Student: Which surface of the target, an acylphosphatase from Spirochaetota, does this nanobody cover?

Target sequence: MKTFHIIAEGRVQRVGFRYFVHNAAKSLQIRGWIRNRLDGAIEIMAQGNDENVEKLIYQIKKGPSLAKVIAVTVNIIDYIEFKDFKIKETE

Starting nanobody: QVQLVESGGGSVQPGESLRLSCQASGRISDNFVLAWYRQAPGKQRELVARINNAGITLYGDSAWGRFTISRDNTRNTVYLQMTSLNVEDTAVYYCNGAERRFFFKESGDDYWGRGTQVTVSS

Tutor: It covers one face of a helix and the neighboring strands. In the binder's CDR2, T57 pairs its backbone with target V72 and V74, while in CDR3, F103 and F104 rest against target E54 on the helix. Numbering is sequential along each chain, without an antibody scheme. All structures and outcomes here are computed rather than measured.

Student: Binder G55, in CDR2, only grazes target V72. What is the expected binding outcome of G55L?

Tutor: Probably unchanged binding. Leucine also just grazes V72. Contacts appear elsewhere, including a backbone hydrogen bond from binder Y59 to target I76, but bring no net benefit. The starting sequence remains the working design.

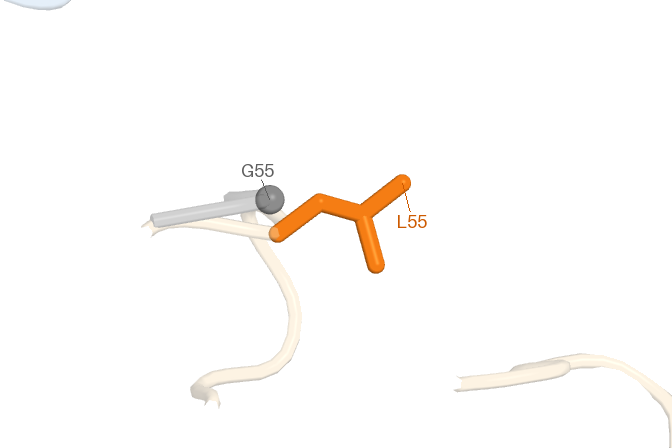
Binder G55L has no target residue near enough to draw; close-ups show old side chains in gray, new ones in orange and target residues in blue. These views use one predicted model apiece and draw its polar contacts as dashes; the discussion ignores those that don't recur across predictions.

Student: Binder F102, in CDR3, brushes target E54. Does F102S sacrifice binding strength?

Tutor: No, predicted strength is preserved. Serine makes a hydrogen bond to target E54, which may only replace bonds both would otherwise make with water. The mutation is not kept.

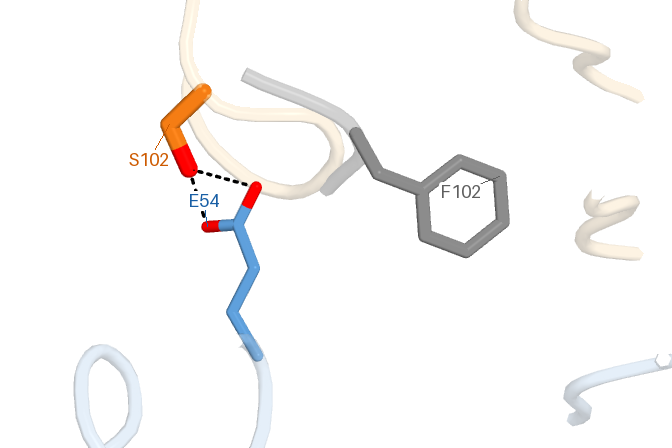
F102S beside target E54, with the old binder laid onto the new pose.

Student: Binder R101, also in CDR3, hardly reaches target E54. Does R101H weaken or strengthen the grip?

Tutor: Neither, the modelled grip is essentially unchanged. Histidine is just as peripheral, which suggests that arginine's charge contributes little here. R101 stays.

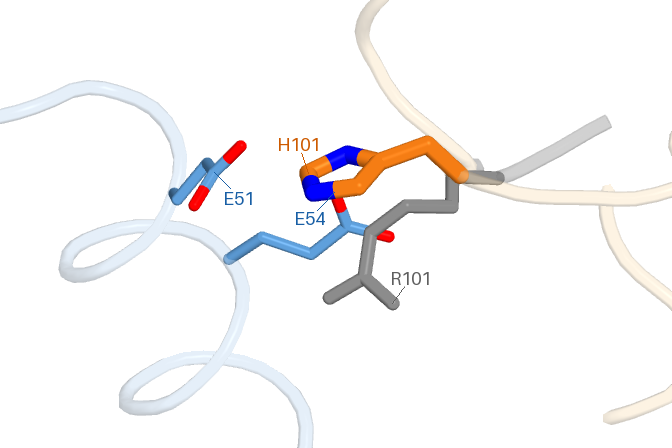
R101H with target E51 and E54.

Student: Binder F104 lies against target F4 and E54. What is expected from F104K together with R101P at that peripheral position?

Tutor: Probably diminished binding, so neither is kept. The candidate has no reliable pose from which to read contacts. Lysine may suit target F4 poorly, or proline may distort the loop.

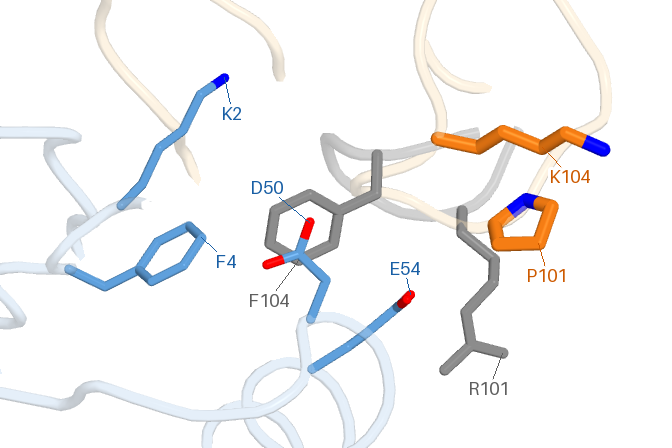
F104K and R101P with target K2, F4, D50 and E54.

Student: Does R101K alone sacrifice strength, given the arginine's faint contact with target E54?

Tutor: No, computed strength holds. Lysine makes the same faint contact, so arginine, histidine and lysine look interchangeable here. The working design stays as it is.

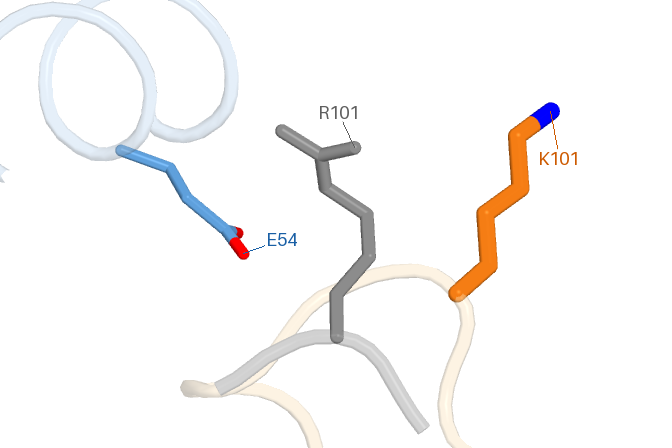
R101K beside target E54.

Student: The binder's own position 54, in CDR2, is an alanine that skims target Y58 and K61. Does A54E loosen or tighten the grip?

Tutor: It tightens the predicted grip, and A54E enters the working design. Glutamate still only skims those two residues, so its direct contacts don't explain the gain. Elsewhere, binder Y59 adds packing on target N75 and a backbone hydrogen bond with target I76, and binder W64 meets target H5. The nanobody may be seated better along the strand.

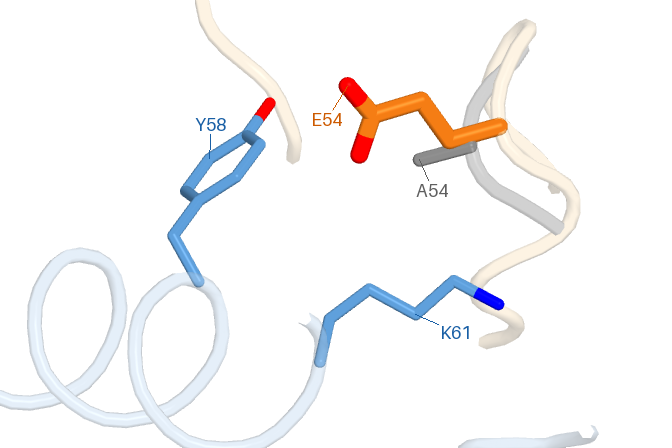
Binder A54E with target Y58 and K61.

Student: Binder E54 has those light contacts, while binder L58 packs against target V74 and I76. What outcome is expected from E54D with L58R?

Tutor: Probably much weaker binding, and both are dropped. D54 rests on target Y58, while R58 keeps target I76 but loses V74. Binder Y59 also loses its backbone pairing with both strand residues. A charge on this hydrophobic patch plausibly disturbs the pairing, though the two mutations aren't separated.

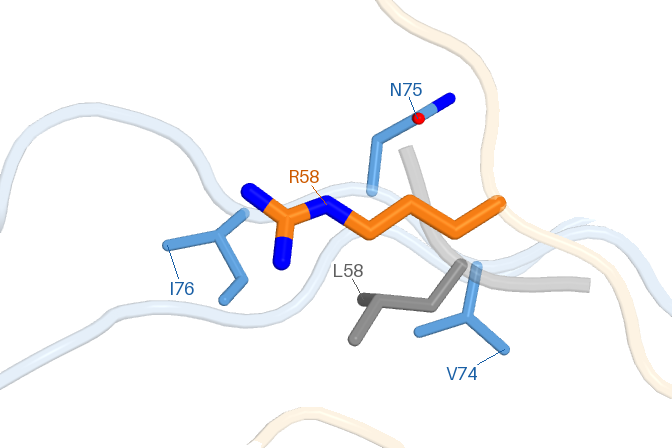
L58R with target V74, N75 and I76.

Student: Does E54W, replacing the binder glutamate at the edge of target Y58 and K61, sacrifice strength?

Tutor: Yes, predicted strength falls, so glutamate stays. Tryptophan packs against target Y58, but binder I56 loses its contact with target V72. The bulky ring may gain its contact at a neighbor's expense.

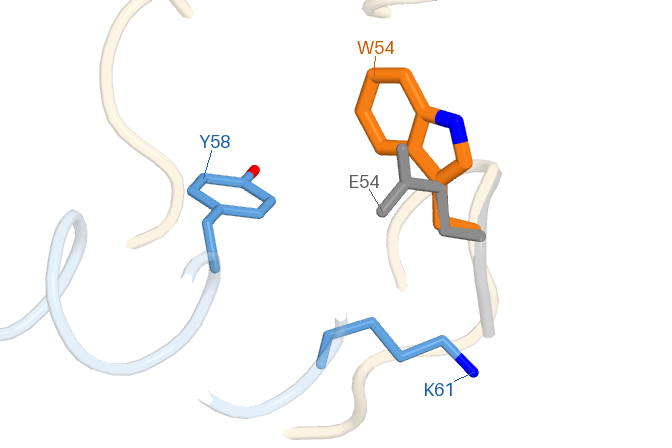
Binder E54W with target Y58 and K61.

Student: Binder L58 covers target V74 and I76. Binder Y59 pairs with their backbone and lies against target T73 and N75. Does L58R with Y59H weaken or strengthen the grip?

Tutor: It greatly weakens the modelled grip, and the candidate is discarded. No dependable pose emerges. Both candidates containing R58 fare badly, which casts suspicion on arginine, but each carries a second mutation.

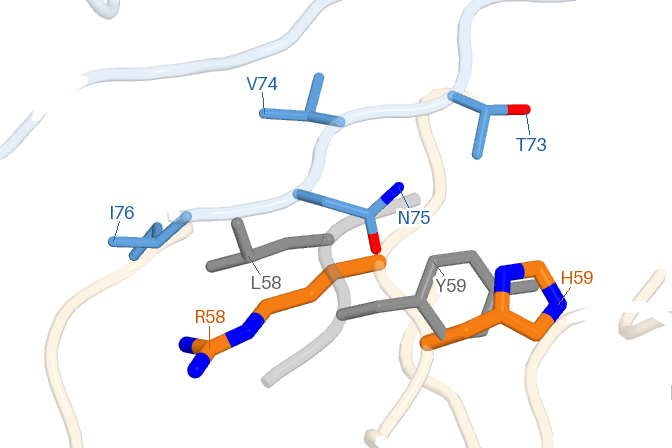
L58R and Y59H with target T73, V74, N75 and I76.

Student: In the working design, binder F102 rests on target E54, and binder F104 on target F4 and E54. What should I expect from F102G with F104L?

Tutor: Probably improved binding, and both are carried forward. G102 hardly contacts target E54, but L104 fits among target F4, D50, V53, E54 and I57, and its backbone hydrogen-bonds to that E54. A branched leucine may fit between helix and strand better than a flat ring. Glycine may also give the loop room, so the credit belongs to the pair.

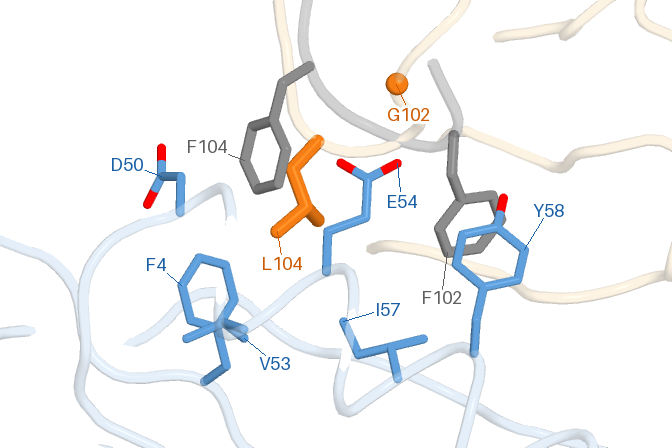
F102G and F104L with target F4, D50, V53, E54, I57 and Y58.

Student: In CDR2, binder N52 hydrogen-bonds to target Y58, and binder Y59 still packs against target T73 and N75. Does N52E with Y59R cost binding strength?

Tutor: Yes, computed strength drops, and neither is kept. E52 both bonds to and packs against target Y58. R59 retains the backbone pairing and hydrogen-bonds to target N75, but leaves T73. The contacts don't clearly explain the loss; partly burying two new charges may cost more than their bonds return.

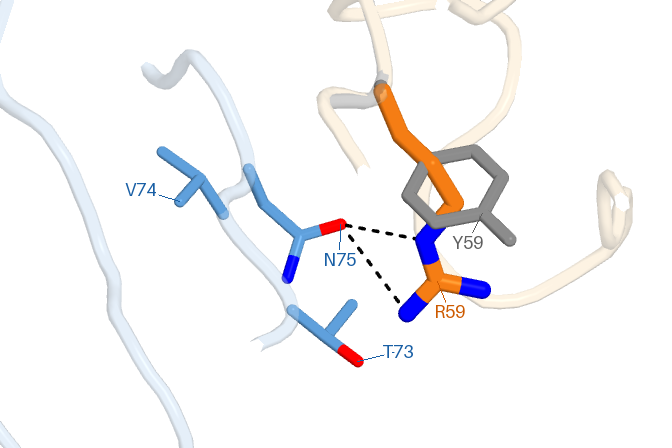
Y59R with target T73, V74 and N75.

Student: Binder F103 now leans on target Y58, and its backbone hydrogen-bonds to target E54. Does F103L weaken or strengthen the hold?

Tutor: It strengthens the predicted hold and joins the working design. Leucine keeps the backbone bond but gives up the packing on target Y58, and binder T57 loses one hydrogen bond to target V72. These losses don't explain a gain, though the smaller side chain may sit against the helix with less strain.

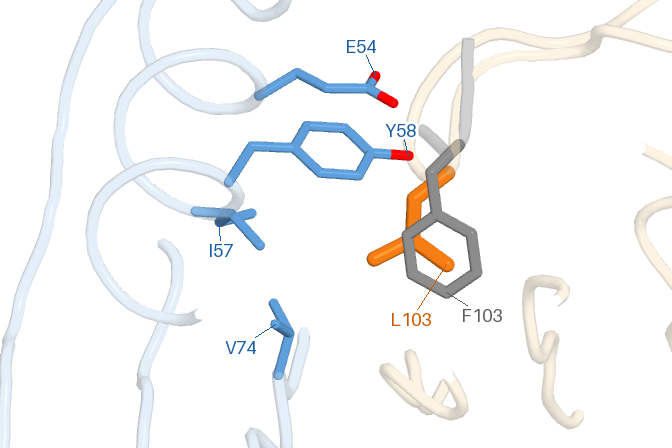
F103L with target E54, I57, Y58 and V74.

Student: What is the expected outcome of L58V, where the binder's leucine covers target V74 and I76?

Tutor: Probably unchanged binding, so L58 stays. Valine covers the same two residues, and binder L103 picks up contact with target Y58. A smaller hydrophobic side chain seems sufficient for this patch.

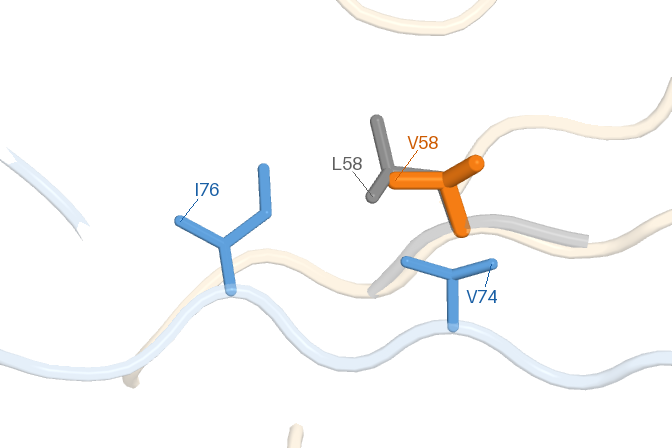
L58V with target V74 and I76.

Student: Binder L103 bonds to target E54 through its backbone. Does L103G sacrifice strength?

Tutor: Yes, a great deal of predicted strength, so leucine stays. Glycine loses that bond and only brushes target E54 and Y58. Binder L104 leaves target F4, D50 and V53 and meets E51, and a new salt bridge from binder R50 to target E54 doesn't compensate. The side chain at 103 probably helps hold the loop in the shape that seats its neighbor.

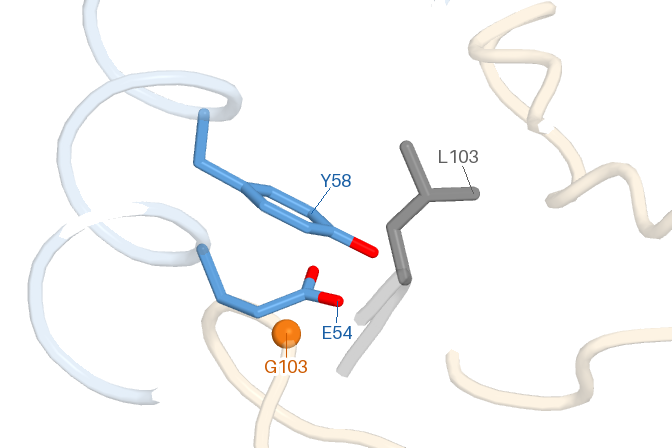
L103G with target E54 and Y58, the old binder laid onto the new pose.

Student: Starting from the same backbone bond to target E54, does L103D loosen or tighten the grip?

Tutor: It loosens the modelled grip sharply and is dropped. The pose is too uncertain to describe, but an aspartate so near the target's glutamate would plausibly be repelled.

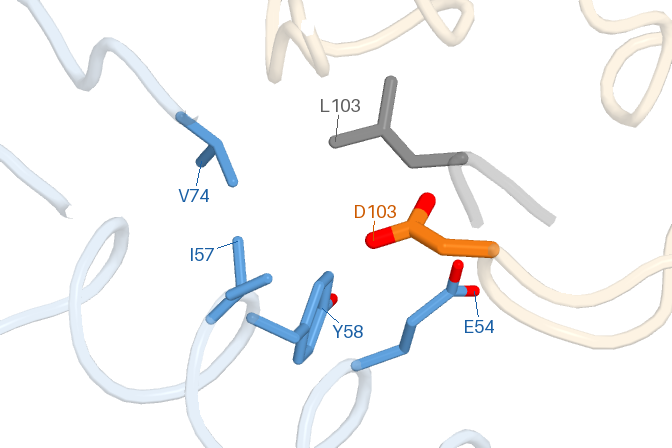
L103D with target E54, I57, Y58 and V74.

Student: Binder L103 and L104 both bond to target E54, with L104 nestled by target F4, V53 and I57. What is expected of L103Y with L104R?

Tutor: Probably greatly diminished binding, so both leucines remain. There is no trustworthy pose. Arginine would bring charge into a largely hydrophobic recess, and tyrosine might crowd the helix; either or both could be responsible.

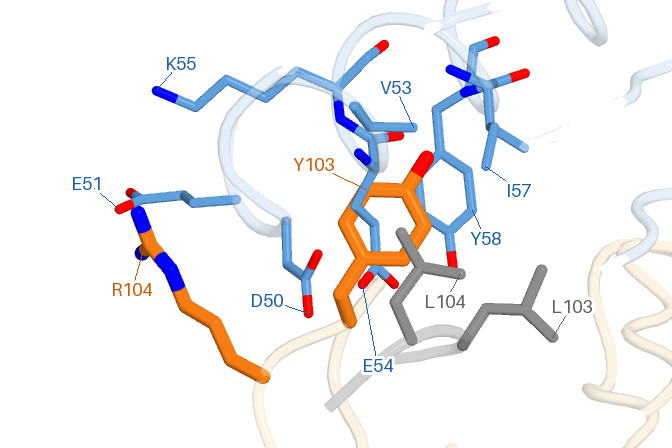
L103Y and L104R laid onto the earlier design's pose, near target D50, V53, E54, I57 and Y58.

Student: Binder E54 still only skims target Y58 and K61. Does E54L give up any strength?

Tutor: No, expected strength is preserved, and glutamate is retained. Leucine packs against target Y58. Since a neutral residue does as well, attraction to target K61 seems unnecessary at this position.

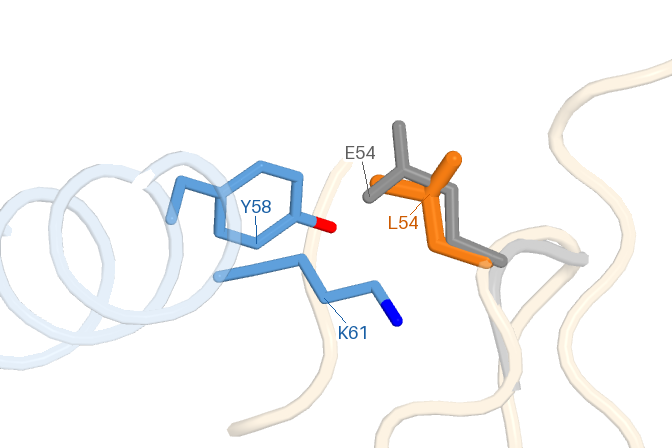
Binder E54L with target Y58 and K61.

Student: Binder I28 and S29, in CDR1, have no lasting contact with the target. Does I28V with S29P weaken or strengthen the grip?

Tutor: Neither, the computed grip is about the same, and the pair is not adopted. The new residues make no consistent contact either, presumably because this stretch lies outside the interface.

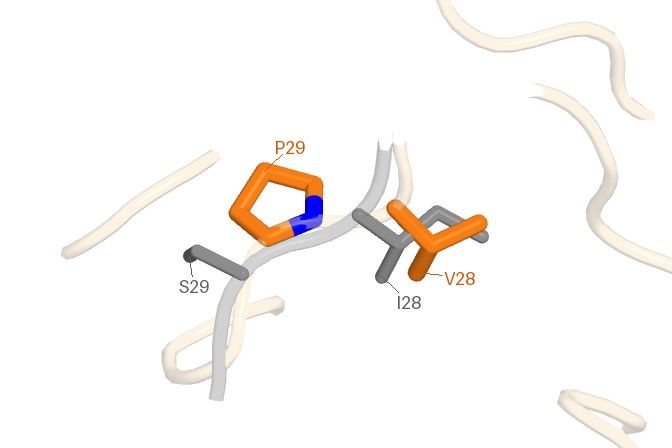
I28V and S29P, with no target residue close enough to draw.

Student: Binder I56, in CDR2, packs against target I57, Y58, K61 and V72. Binder Y59 rests on target T73 and pairs with V74 and I76. What is the expected outcome of I56S with Y59H?

Tutor: Probably much poorer binding, so neither is kept. S56 only grazes target K61 and V72, while H59 keeps the backbone pairing but loses target T73. Pairing alone appears insufficient without side-chain packing, although the loss can't be assigned to one mutation.

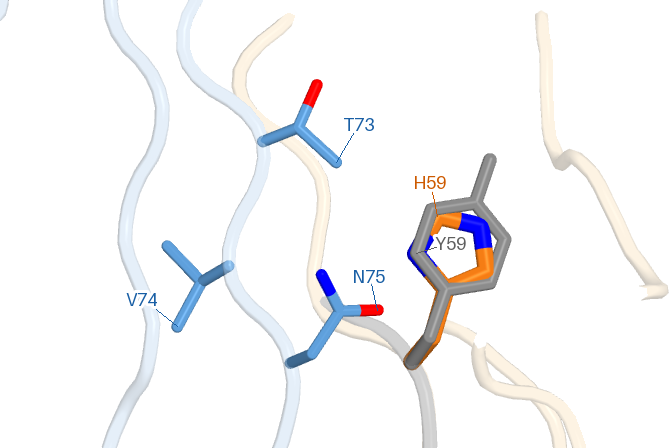
Y59H with target T73, V74 and N75.

Student: Which design comes out best overall?

Tutor: The working design carrying A54E, F102G, F103L and F104L. It is predicted to bind far better than the starting nanobody, with a confidently modelled interface.

Its sequence: QVQLVESGGGSVQPGESLRLSCQASGRISDNFVLAWYRQAPGKQRELVARINNEGITLYGDSAWGRFTISRDNTRNTVYLQMTSLNVEDTAVYYCNGAERRGLLKESGDDYWGRGTQVTVSS

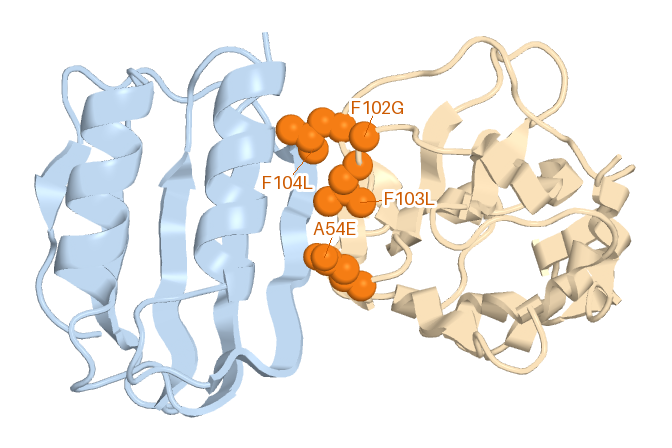
The whole final complex, with the target pale blue, the binder pale orange and the side chains that differ from the start as orange spheres.

Student: What does this target want from a binder?

Tutor: The predictions favor two anchors. One is CDR2 laid along the target's strand, with binder T57 and Y59 pairing to the backbone of target V72, V74 and I76. Around that pairing they favor hydrophobic packing from the binder: isoleucine at 56, leucine or valine at 58, and tyrosine at 59. Binder N52 adds a hydrogen bond to target Y58, and framework W64 covers target H5, N75 and I77.

The other anchor is CDR3, where leucines at binder 103 and 104 present their backbone to target E54, and L104 fills the recess by target F4, V53 and I57. Glycine at 102 accompanies that fit. At the rim, binder 54 does well as glutamate or leucine, and binder 28, 29 and 101 tolerate some change.

The predictions argue against glycine or aspartate at binder 103 and tryptophan at binder 54. They also disfavor charge at binder 52, 58, 59 or 104, serine at 56 and histidine at 59, though that evidence comes only from paired mutations. They favor keeping both anchors seated over adding contacts that disturb either one.